Side-chain changes in an antibody Fv against mL67

The target was large ribosomal subunit protein mL67 (mhr1) from Schizosaccharomyces pombe.

Target sequence: MLEKNKYLYIFRHIQTNQVLLSQGNVLKKTALFQLPYPLQKPVAPNGMRPAKLRKDHWVPLLKVEFPNESMFQSVFMQLLNYRKYRSVQPLTSDLLKLPIPVRRRKIMRQEVPNTIADLADILNKEKFPENSVRLQLSDKSDSEYADWPPSVQIDSEEIKLSRGFREKTTVDEAR

Starting Fv, numbered sequentially along each chain: VH: QVQLVQSGSELKKPGASVKVSCKASGYTFRSAGMNWVRQAPGQGLEWMGWINTWHGDPTYAQGFTGRFVFSLDTSVSTAYLQISSLKAEDTAVYYCARGPYFLHFDYWGQGTLVTVSS VL: DIQLTQSPSFLSASVGDRVTITCRASQDISSYLAWYQQKPGKAPKLLISDASKLESGVPSRFSGSGSGTEFTLTISSLQPEDFATYYCQQDYDFPTFGGGTKVEIK

The predicted pose of the binder on its target:
């Protein structure tokens, strides 16, 4: 009844097109552990720390509303597993021929379509009630990366926020 | 039901080692990270770090990067904390705590008291 | 590291009292704050996550509020079983805990 964490928020990096998954409408710094190319800074003797989160570099990609928290948790975990699985797959010979910076850019440019396809694949396999999952996108054409099950209702209104998922609040509220 | 059961209390001398176990049941072990939290006698709670149960990569808090080692045995759904070169200041209760990828701790073990004295 | 300062450190109260505990963060942590209750000899118990989300099985007399840098835990009518130490914890960055608030019988 008073279900919490029933929203999945997905962010895209404005320059690299990398993707971050979030349980909240403001990214937390530990979300950066999701990135396949973690930055390691030598911090002797203190060990490794996450890179600084530049909140103004991450913009809304999509938002999903689930019927309850357990459905959100299941989908969130499966998405993380898809990303990990993909990150450990052997690179194709075509990619291996490319200089490392070019190869990384090509891989990162696939994160948006891959994440959307993964989300749809998970939702197609789940047995959620018809129209019980609401999907809202920043760019509605991104829904074309996948075929959506009857459980998904795609919102006609795009997310119009340029910085974060908080509606029209100032971009400076992240402090 | 989700349950985390830790190994029993340990009495050790300075310089020895200890290995605390935390056996998980009632959920898919690899679906949530395992955290370690220390509480010295009469003191507050101190996060020591966590281990990703999917791939076994540990992350240590500042101050816990030397003598403390997290490990897993996924075949028996068990996490381990090993402390080497024990010091008197390591005397504390050590908790394992489950955190989905949100790093807040919804289930805790009962605690393992490690006492280090000469 | 993000420092959490709890106030008060110690609180004496009677059954039926309304109790408010404050947690202040050294930087903006949005709503990424949890509250725990710990009784002597026992493990902490999660009460509140995400600043205000009441965990399953926790009595409705407990509530949490706040965002950014200032957060509160409120017990609307203190019960005998609520005498314990309360900790806040942030998970915006590497987890850290507040120093605790011990609630004792007056």
């Amino acid at each position: 009844m008073l279900e919490k964490n029933k929203y999945l928020y997905i962010f895209r990096h404005i320059q690299t097109n990398q993707v971050l998954l979030s349980q909240g409408n403001v990214l937390k710094k530990t979300a950066l552990f999701q990135l396949p190319y973690p930055l390691q800074k030598p911090v002797a003797p203190n060990g490794m720390r996450p890179a600084k989160l530049r909140k103004d570099h991450w913009v809304p990609l999509l938002k999903v509303e689930f019927p309850n928290e357990s459905m959100f948790q299941s989908v969130f975990m499966q998405l993380l597993n898809y990303r990990k699985y993909r990150s450990v797959q052997p690179l194709t010979s075509d990619l291996l021929k490319l200089p490392i910076p070019v190869r990384r850019r090509k891989i990162m440019r696939q994160e948006v379509p891959n994440t959307i396809a993964d989300l749809a694949d998970i939702l197609n396999k789940e047995k959620f009630p018809e129209n019980s999952v609401r999907l809202q996108l920043s760019d509605k054409s991104d829904s074309e990366y996948a075929d959506w099950p009857p459980s998904v209702q795609i919102d006609s209104e795009e997310i119009k926020l340029s910085r974060g998922f908080r509606e029209k609040t100032t971009v400076d509220e992240a402090r | 039901q989700v349950q985390l059961v830790q190994s029993g209390s340990e009495l050790k001398k300075p310089g020895a080692s200890v290995k605390v176990s935390c056996k998980a049941s009632g959920y898919t072990f690899r679906s949530a990270g395992m955290n370690w939290v220390r509480q010295a006698p009469g003191q507050g709670l101190e996060w020591m770090g966590w281990i990703n149960t999917w791939h076994g990569d540990p992350t240590y808090a500042q101050g816990f990067t030397g003598r403390f080692v997290f490990s897993l045995d996924t075949s028996v759904s068990t996490a381990y904390l090993q402390i080497s070169s024990l010091k008197a200041e390591d005397t504390a209760v050590y908790y394992c705590a489950r955190g989905p990828y949100f790093l807040h701790f919804d289930y805790w073990g009962q605690g393992t008291l490690v006492t280090v004295s000469s | 590291d993000i420092q959490l300062t709890q106030s008060p450190s110690f609180l004496s109260a009677s059954v039926g009292d309304r109790v408010t505990i404050t947690c202040r963060a050294s930087q903006d942590i949005s709503s990424y704050l949890a509250w725990y209750q710990q009784k002597p000899g026992k493990a902490p118990k999660l009460l509140i996550s995400d600043a205000s989300k009441l965990e399953s099985g926790v009595p409705s007399r407990f509530s949490g509020s706040g965002s950014g840098t200032e957060f509160t835990l409120t017990i609307s009518s203190l019960q005998p079983e609520d005498f314990a130490t309360y900790y806040c914890q942030q998970d915006y960055d590497f987890p850290t805990f507040g120093g605790g608030t011990k609630v004792e019988i007056k």

All structures and outcomes here were computed rather than measured, and real binding may differ.

1. The first candidate carried VL Tyr92Asn. This CDR-L3 tyrosine lay against target Lys28, Lys29 and Lys55, hydrogen-bonded to Lys55, and paired its backbone with those of Lys29 and Thr30. The predicted grip on the target loosened greatly, and the starting design remained the reference. The variant could not be placed reliably, suggesting that the ring's broad contact with the lysine side chains helped anchor the Fv.

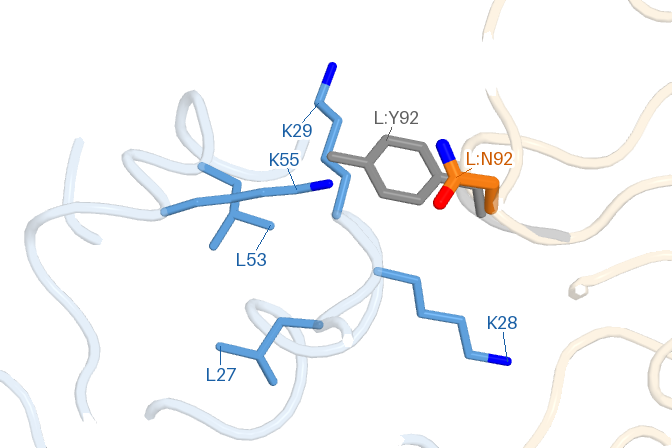
VL Tyr92Asn is shown with the old side chain in gray, the new one in orange, and target residues including Lys28, Lys29 and Lys55 in blue. Each close-up shows one of several predicted models, with close polar atoms joined by dashes; some don't hold up in repeat predictions, and the text doesn't count them.

2. VH Leu103Ser replaced a CDR-H3 leucine that rested on target Thr30. The modelled association seemed to improve, and this candidate became the reference. Serine only grazed target Gln23 and Lys28, but the pose shifted. VH Asp57 gained a salt bridge to target Lys84 and VH Tyr101 a backbone hydrogen bond to target Gln23, while VL Tyr92 lost its hydrogen bond to target Lys55. The smaller side chain probably let the Fv settle differently.

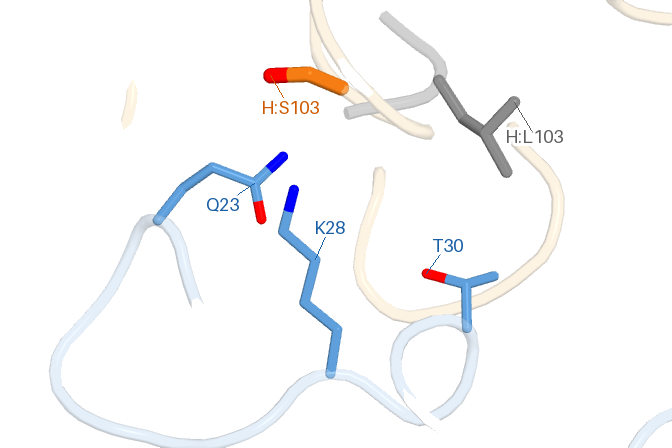
VH Leu103Ser appears with target Gln23, Lys28 and Thr30.

3. VH Phe102Met came with VH Ser103Tyr. The phenylalanine touched target Thr30 and Phe33 and made a backbone hydrogen bond to Lys28, while the serine made little contact. The predicted bond with the target was weaker than in the reference. Methionine kept the packing without the hydrogen bond, and tyrosine reached target Asn5 and Gln23, but the salt bridge and hydrogen bond gained in candidate 2 disappeared. Renewed bulk at VH 103 may have been responsible, although neither change was tested alone.

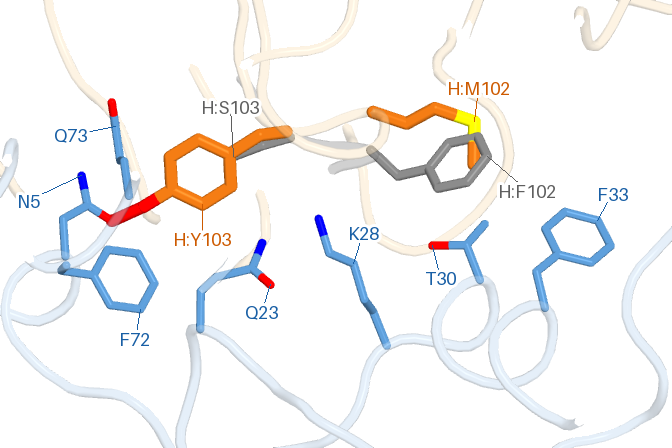
VH Phe102Met and Ser103Tyr are drawn with target Asn5, Gln23, Lys28, Thr30 and Phe33.

4. VL Tyr32Met altered a CDR-L1 residue that lay against target Val26 and Lys28 and hydrogen-bonded to the Val26 backbone. The computed grip neither tightened nor loosened appreciably, so tyrosine stayed. Methionine covered the same two residues without the hydrogen bond, and small contacts shifted elsewhere. Packing here apparently mattered more than the hydroxyl group.

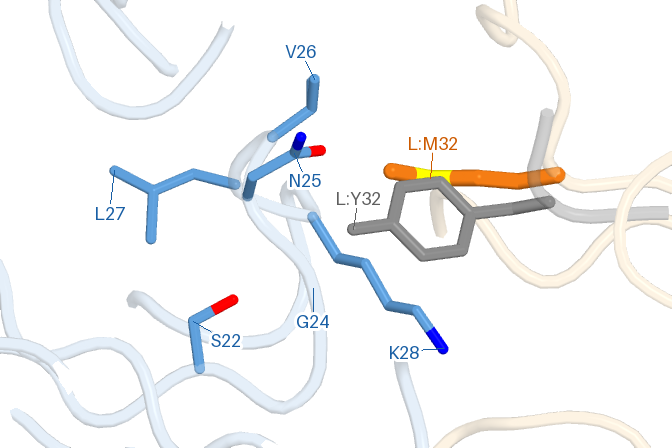
VL Tyr32Met is shown near target Val26, Leu27 and Lys28.

5. VH Ala32Tyr was paired with VH Phe102Leu. The CDR-H1 alanine scarcely reached target Gln73 and Met77, and the phenylalanine sat against Thr30 and Phe33. With both changes, the predicted association improved, giving a new reference. Tyrosine extended onto target Glu69 and Gln73, while leucine retained the Thr30 contact and the backbone hydrogen bond to Lys28. Filling the space beside the target helix plausibly helped, but the credit belonged to the pair.

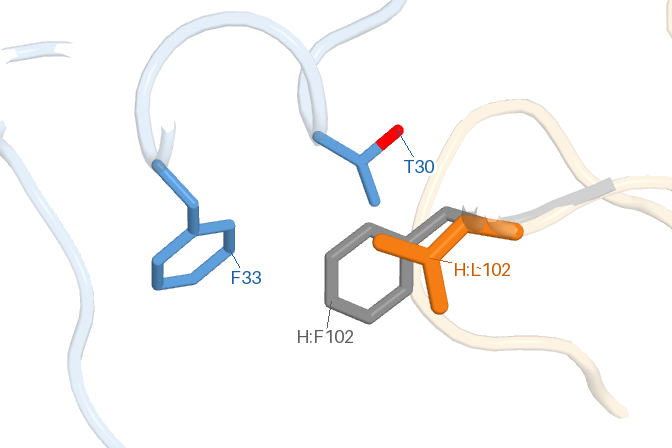
VH Phe102Leu appears beside target Thr30 and Phe33.

6. This candidate combined VH Leu102His and VL Phe94His. Both old residues touched target Thr30, and the CDR-L3 phenylalanine also met Phe33. The modelled bond was weaker than in the reference. VH His102 preserved the leucine's contacts, whereas VL His94 kept only target Phe33. Two polar rings may have suited this patch less well than the hydrophobic side chains they replaced.

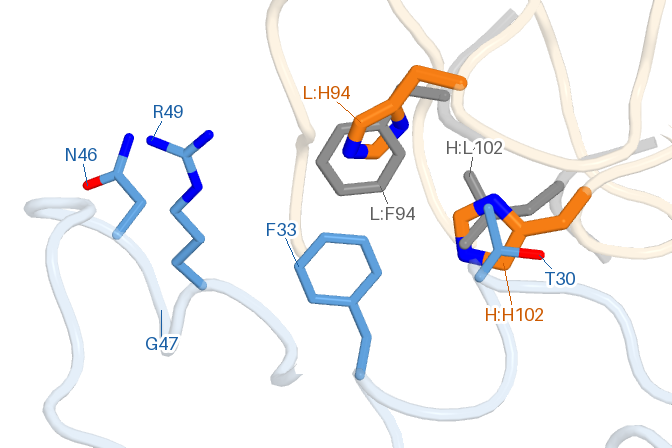
VL Phe94His and VH Leu102His are shown with target Thr30, Phe33 and Arg49.

7. VL Lys53Arg accompanied VL Asp93Asn. The CDR-L2 lysine touched target Lys4 and hydrogen-bonded to the Glu3 backbone; the CDR-L3 aspartate touched target Lys29 and formed a salt bridge with Arg49. The predicted grip stayed about the same, and neither change was kept. Arginine moved onto target Leu2 and Asn5, and asparagine stayed against Lys29 but lost the salt bridge. New packing elsewhere, including VH Tyr101 against target Met77, may have offset the losses.

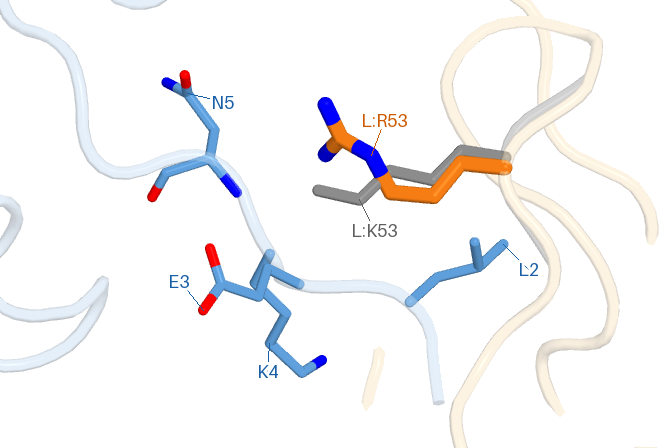
VL Lys53Arg is drawn with target Leu2, Glu3, Lys4 and Asn5.

8. VH Leu102Phe was combined with VL Ser30Ile. The leucine contacted target Thr30 and, through its backbone, Lys28; the CDR-L1 serine just brushed target Val26. The computed association deteriorated sharply relative to the reference. No dependable pose emerged, so contacts could not explain the result. Phenylalanine had fitted at VH 102 earlier, which left its altered surroundings, the isoleucine, or both as possible causes.

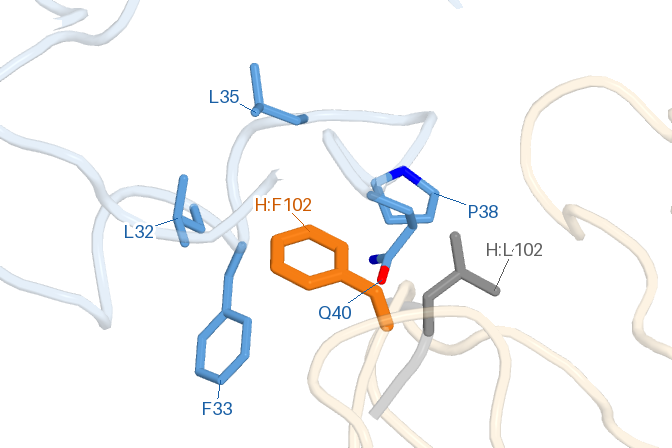
VH Leu102Phe is shown with target Leu32, Phe33 and Leu35, with the old binder laid onto the new pose.

9. VH Ser31Asn came with VL Lys53Leu. The CDR-H1 serine touched target Gln73, and the lysine engaged target Glu3 and Lys4. The predicted bond was slightly stronger than in the reference, and both changes were carried forward. Asparagine spanned target Gln73 and Ser74, while leucine stayed against Lys4 and gave up the Glu3 hydrogen bond. The small gain may have reflected the wider helix contact, the removal of a positive charge beside target Lys4, or both.

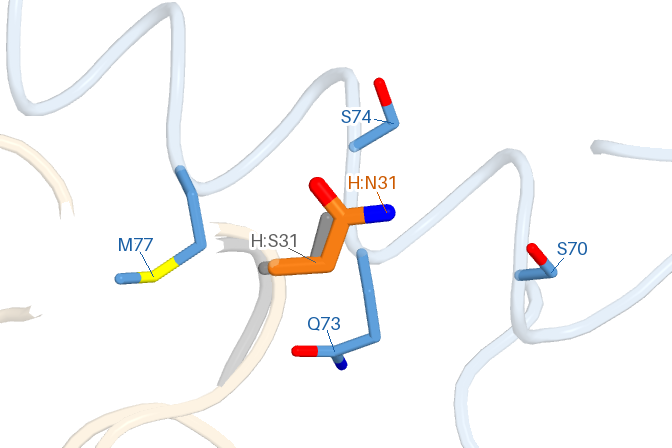
VH Ser31Asn appears with target Ser70, Gln73, Ser74 and Met77.

10. This candidate carried VH His104Gln, VL Tyr92Leu and VL Phe94Trp. The CDR-H3 histidine skimmed target Lys4 and Asn5, the tyrosine lay across Lys28, Lys29 and Lys55, and the phenylalanine met Thr30 and Phe33. The modelled grip loosened greatly compared with the reference. Glutamine found no lasting partner, tryptophan kept the phenylalanine's contacts, and leucine retained only a backbone hydrogen bond to target Lys29. Lost tyrosine packing was a likely cause, as in candidate 1, though VH Arg98 also came near the like-charged target Lys4.

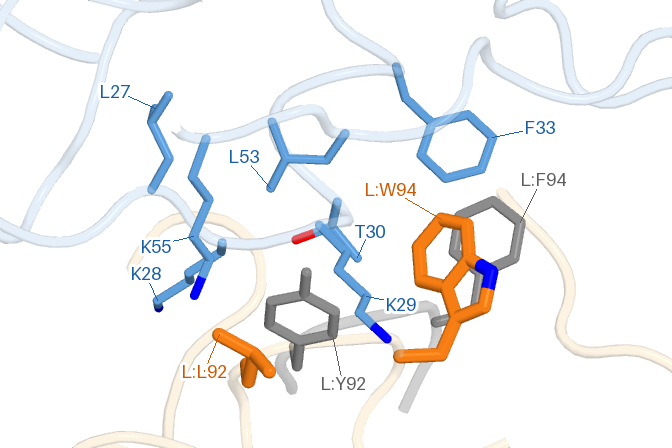
VL Tyr92Leu and Phe94Trp are drawn with target Lys28, Lys29, Thr30, Phe33 and Lys55.

11. VH His104Phe was joined by VL Asp28Trp and VL Tyr92Val. The histidine made only glancing contact, the CDR-L1 aspartate had no steady partner, and the tyrosine covered three target lysines. The predicted association deteriorated, leaving the reference in place. Phenylalanine made no stable contact, and tryptophan reached target Val171. Valine kept both backbone hydrogen bonds but lost the lysine packing, suggesting that backbone pairing alone was not enough at VL 92.

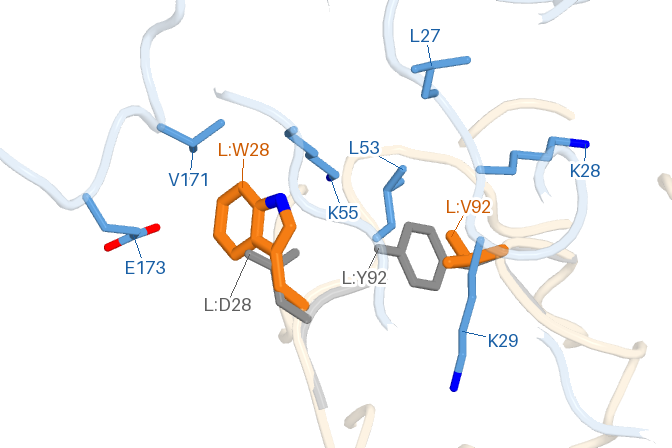
VL Tyr92Val and Asp28Trp are shown with target Lys28, Lys29, Lys55 and Val171.

12. VH Asn52Met and VH Trp54Met both lay in CDR-H2. The asparagine hardly reached target Met77, whereas the tryptophan rested along Met77, Gln78 and Asn81. The computed bond was far weaker than in the reference. The Fv adopted a different pose, with the methionines against target residues including Tyr82, Tyr85 and Ile122. The flat indole may have held an orientation on the helix that flexible side chains could not maintain.

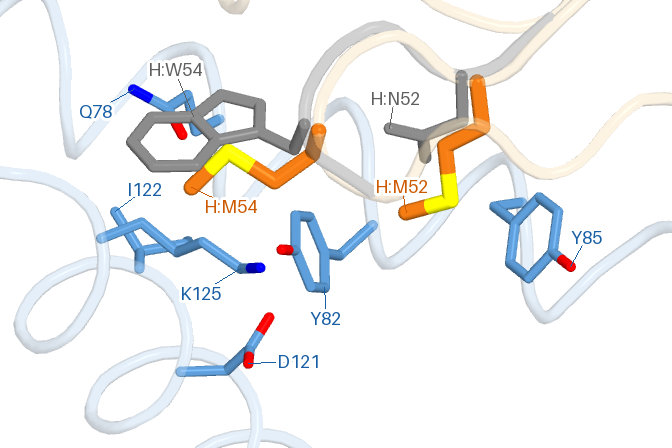
VH Trp54Met and Asn52Met appear with target Gln78, Tyr82, Tyr85 and Ile122, with the old binder laid onto the new pose.

13. VH Tyr101Trp came with VL Glu55Leu and VL Asp93Tyr. The CDR-H3 tyrosine touched target Phe76 and Leu80 and made a backbone hydrogen bond to Gln23. The glutamate formed a salt bridge with target Lys4, and the aspartate with Lys29 and Arg49. The predicted grip loosened relative to the reference. Both new aromatic residues packed widely, but those salt bridges were lost. Charge pairing probably outweighed the added surface, even though VL Asp50 took over the bridge to target Lys4.

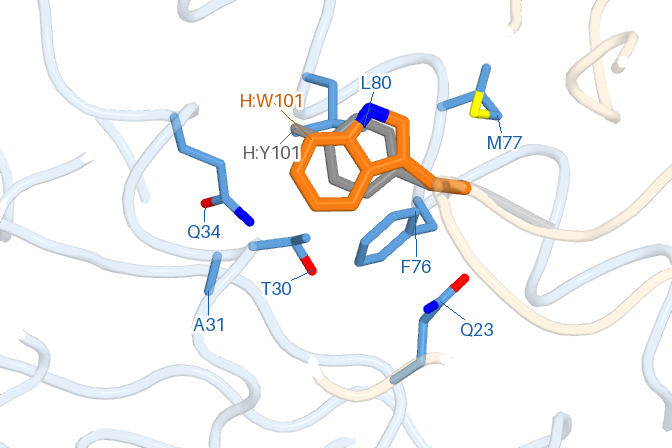
VH Tyr101Trp is drawn with target Gln23, Gln34, Phe76, Met77 and Leu80.

14. VL Phe94Val shortened a side chain that touched target Thr30 and Phe33. The modelled association seemed to hold, and the reference was retained. Valine contacted only target Phe33, while other contacts came and went elsewhere. An aromatic ring therefore appeared dispensable here, at least with a hydrophobic replacement.

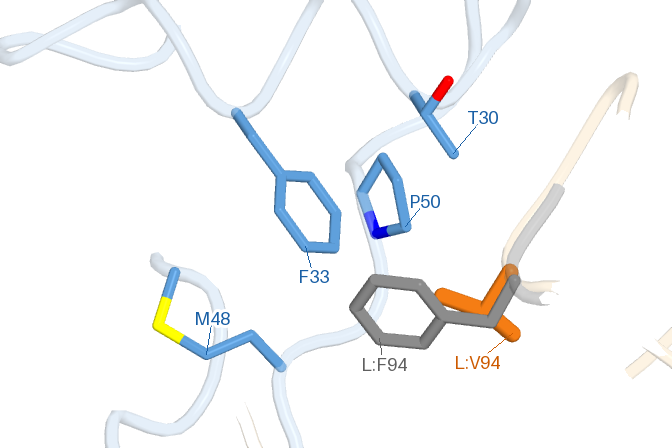
VL Phe94Val is shown with target Thr30, Phe33, Met48 and Pro50.

Candidate 9 was the best overall, with a confidently modelled interface and far better predicted binding than the start. It carried VH Ser31Asn, Ala32Tyr, Phe102Leu and Leu103Ser, together with VL Lys53Leu.

Final Fv: VH: QVQLVQSGSELKKPGASVKVSCKASGYTFRNYGMNWVRQAPGQGLEWMGWINTWHGDPTYAQGFTGRFVFSLDTSVSTAYLQISSLKAEDTAVYYCARGPYLSHFDYWGQGTLVTVSS VL: DIQLTQSPSFLSASVGDRVTITCRASQDISSYLAWYQQKPGKAPKLLISDASLLESGVPSRFSGSGSGTEFTLTISSLQPEDFATYYCQQDYDFPTFGGGTKVEIK

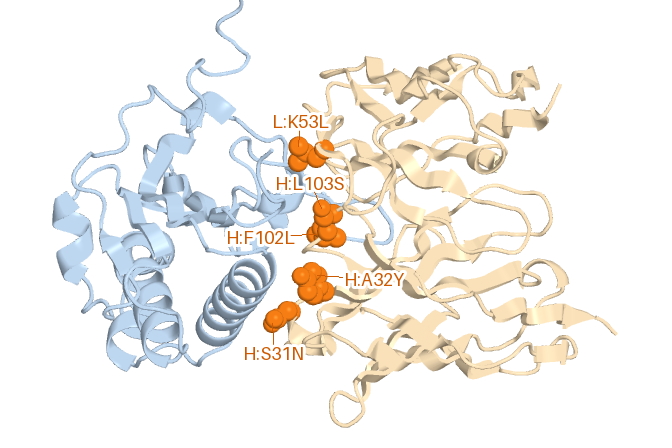
The whole final complex is shown with the target in pale blue, the binder in pale orange, and side chains that differ from the start as orange spheres.

Against this target's basic surface, the predictions favored tyrosine at VL 92 across target Lys28, Lys29 and Lys55. Acidic residues supported it: VL Asp91 paired with target Lys28, VL Asp93 with Lys29 and Arg49, VL Glu55 with Lys4, and VH Asp57 with Lys84. Along the target's helical stretch from Glu69 to Asn81, the favored design placed aromatic side chains at VH 32, 54 and 101. It had a small serine at VH 103 and, on the evidence of paired changes only, asparagine at VH 31 and leucines at VH 102 and VL 53. VL 32 tolerated methionine, and VL 94 valine.

The predictions argued most consistently against smaller, nonaromatic residues at VL 92 and bulk at VH 103. Combined changes also cautioned against replacing VH Trp54, putting polar rings beside target Thr30 and Phe33, and trading several salt bridges for extra packing.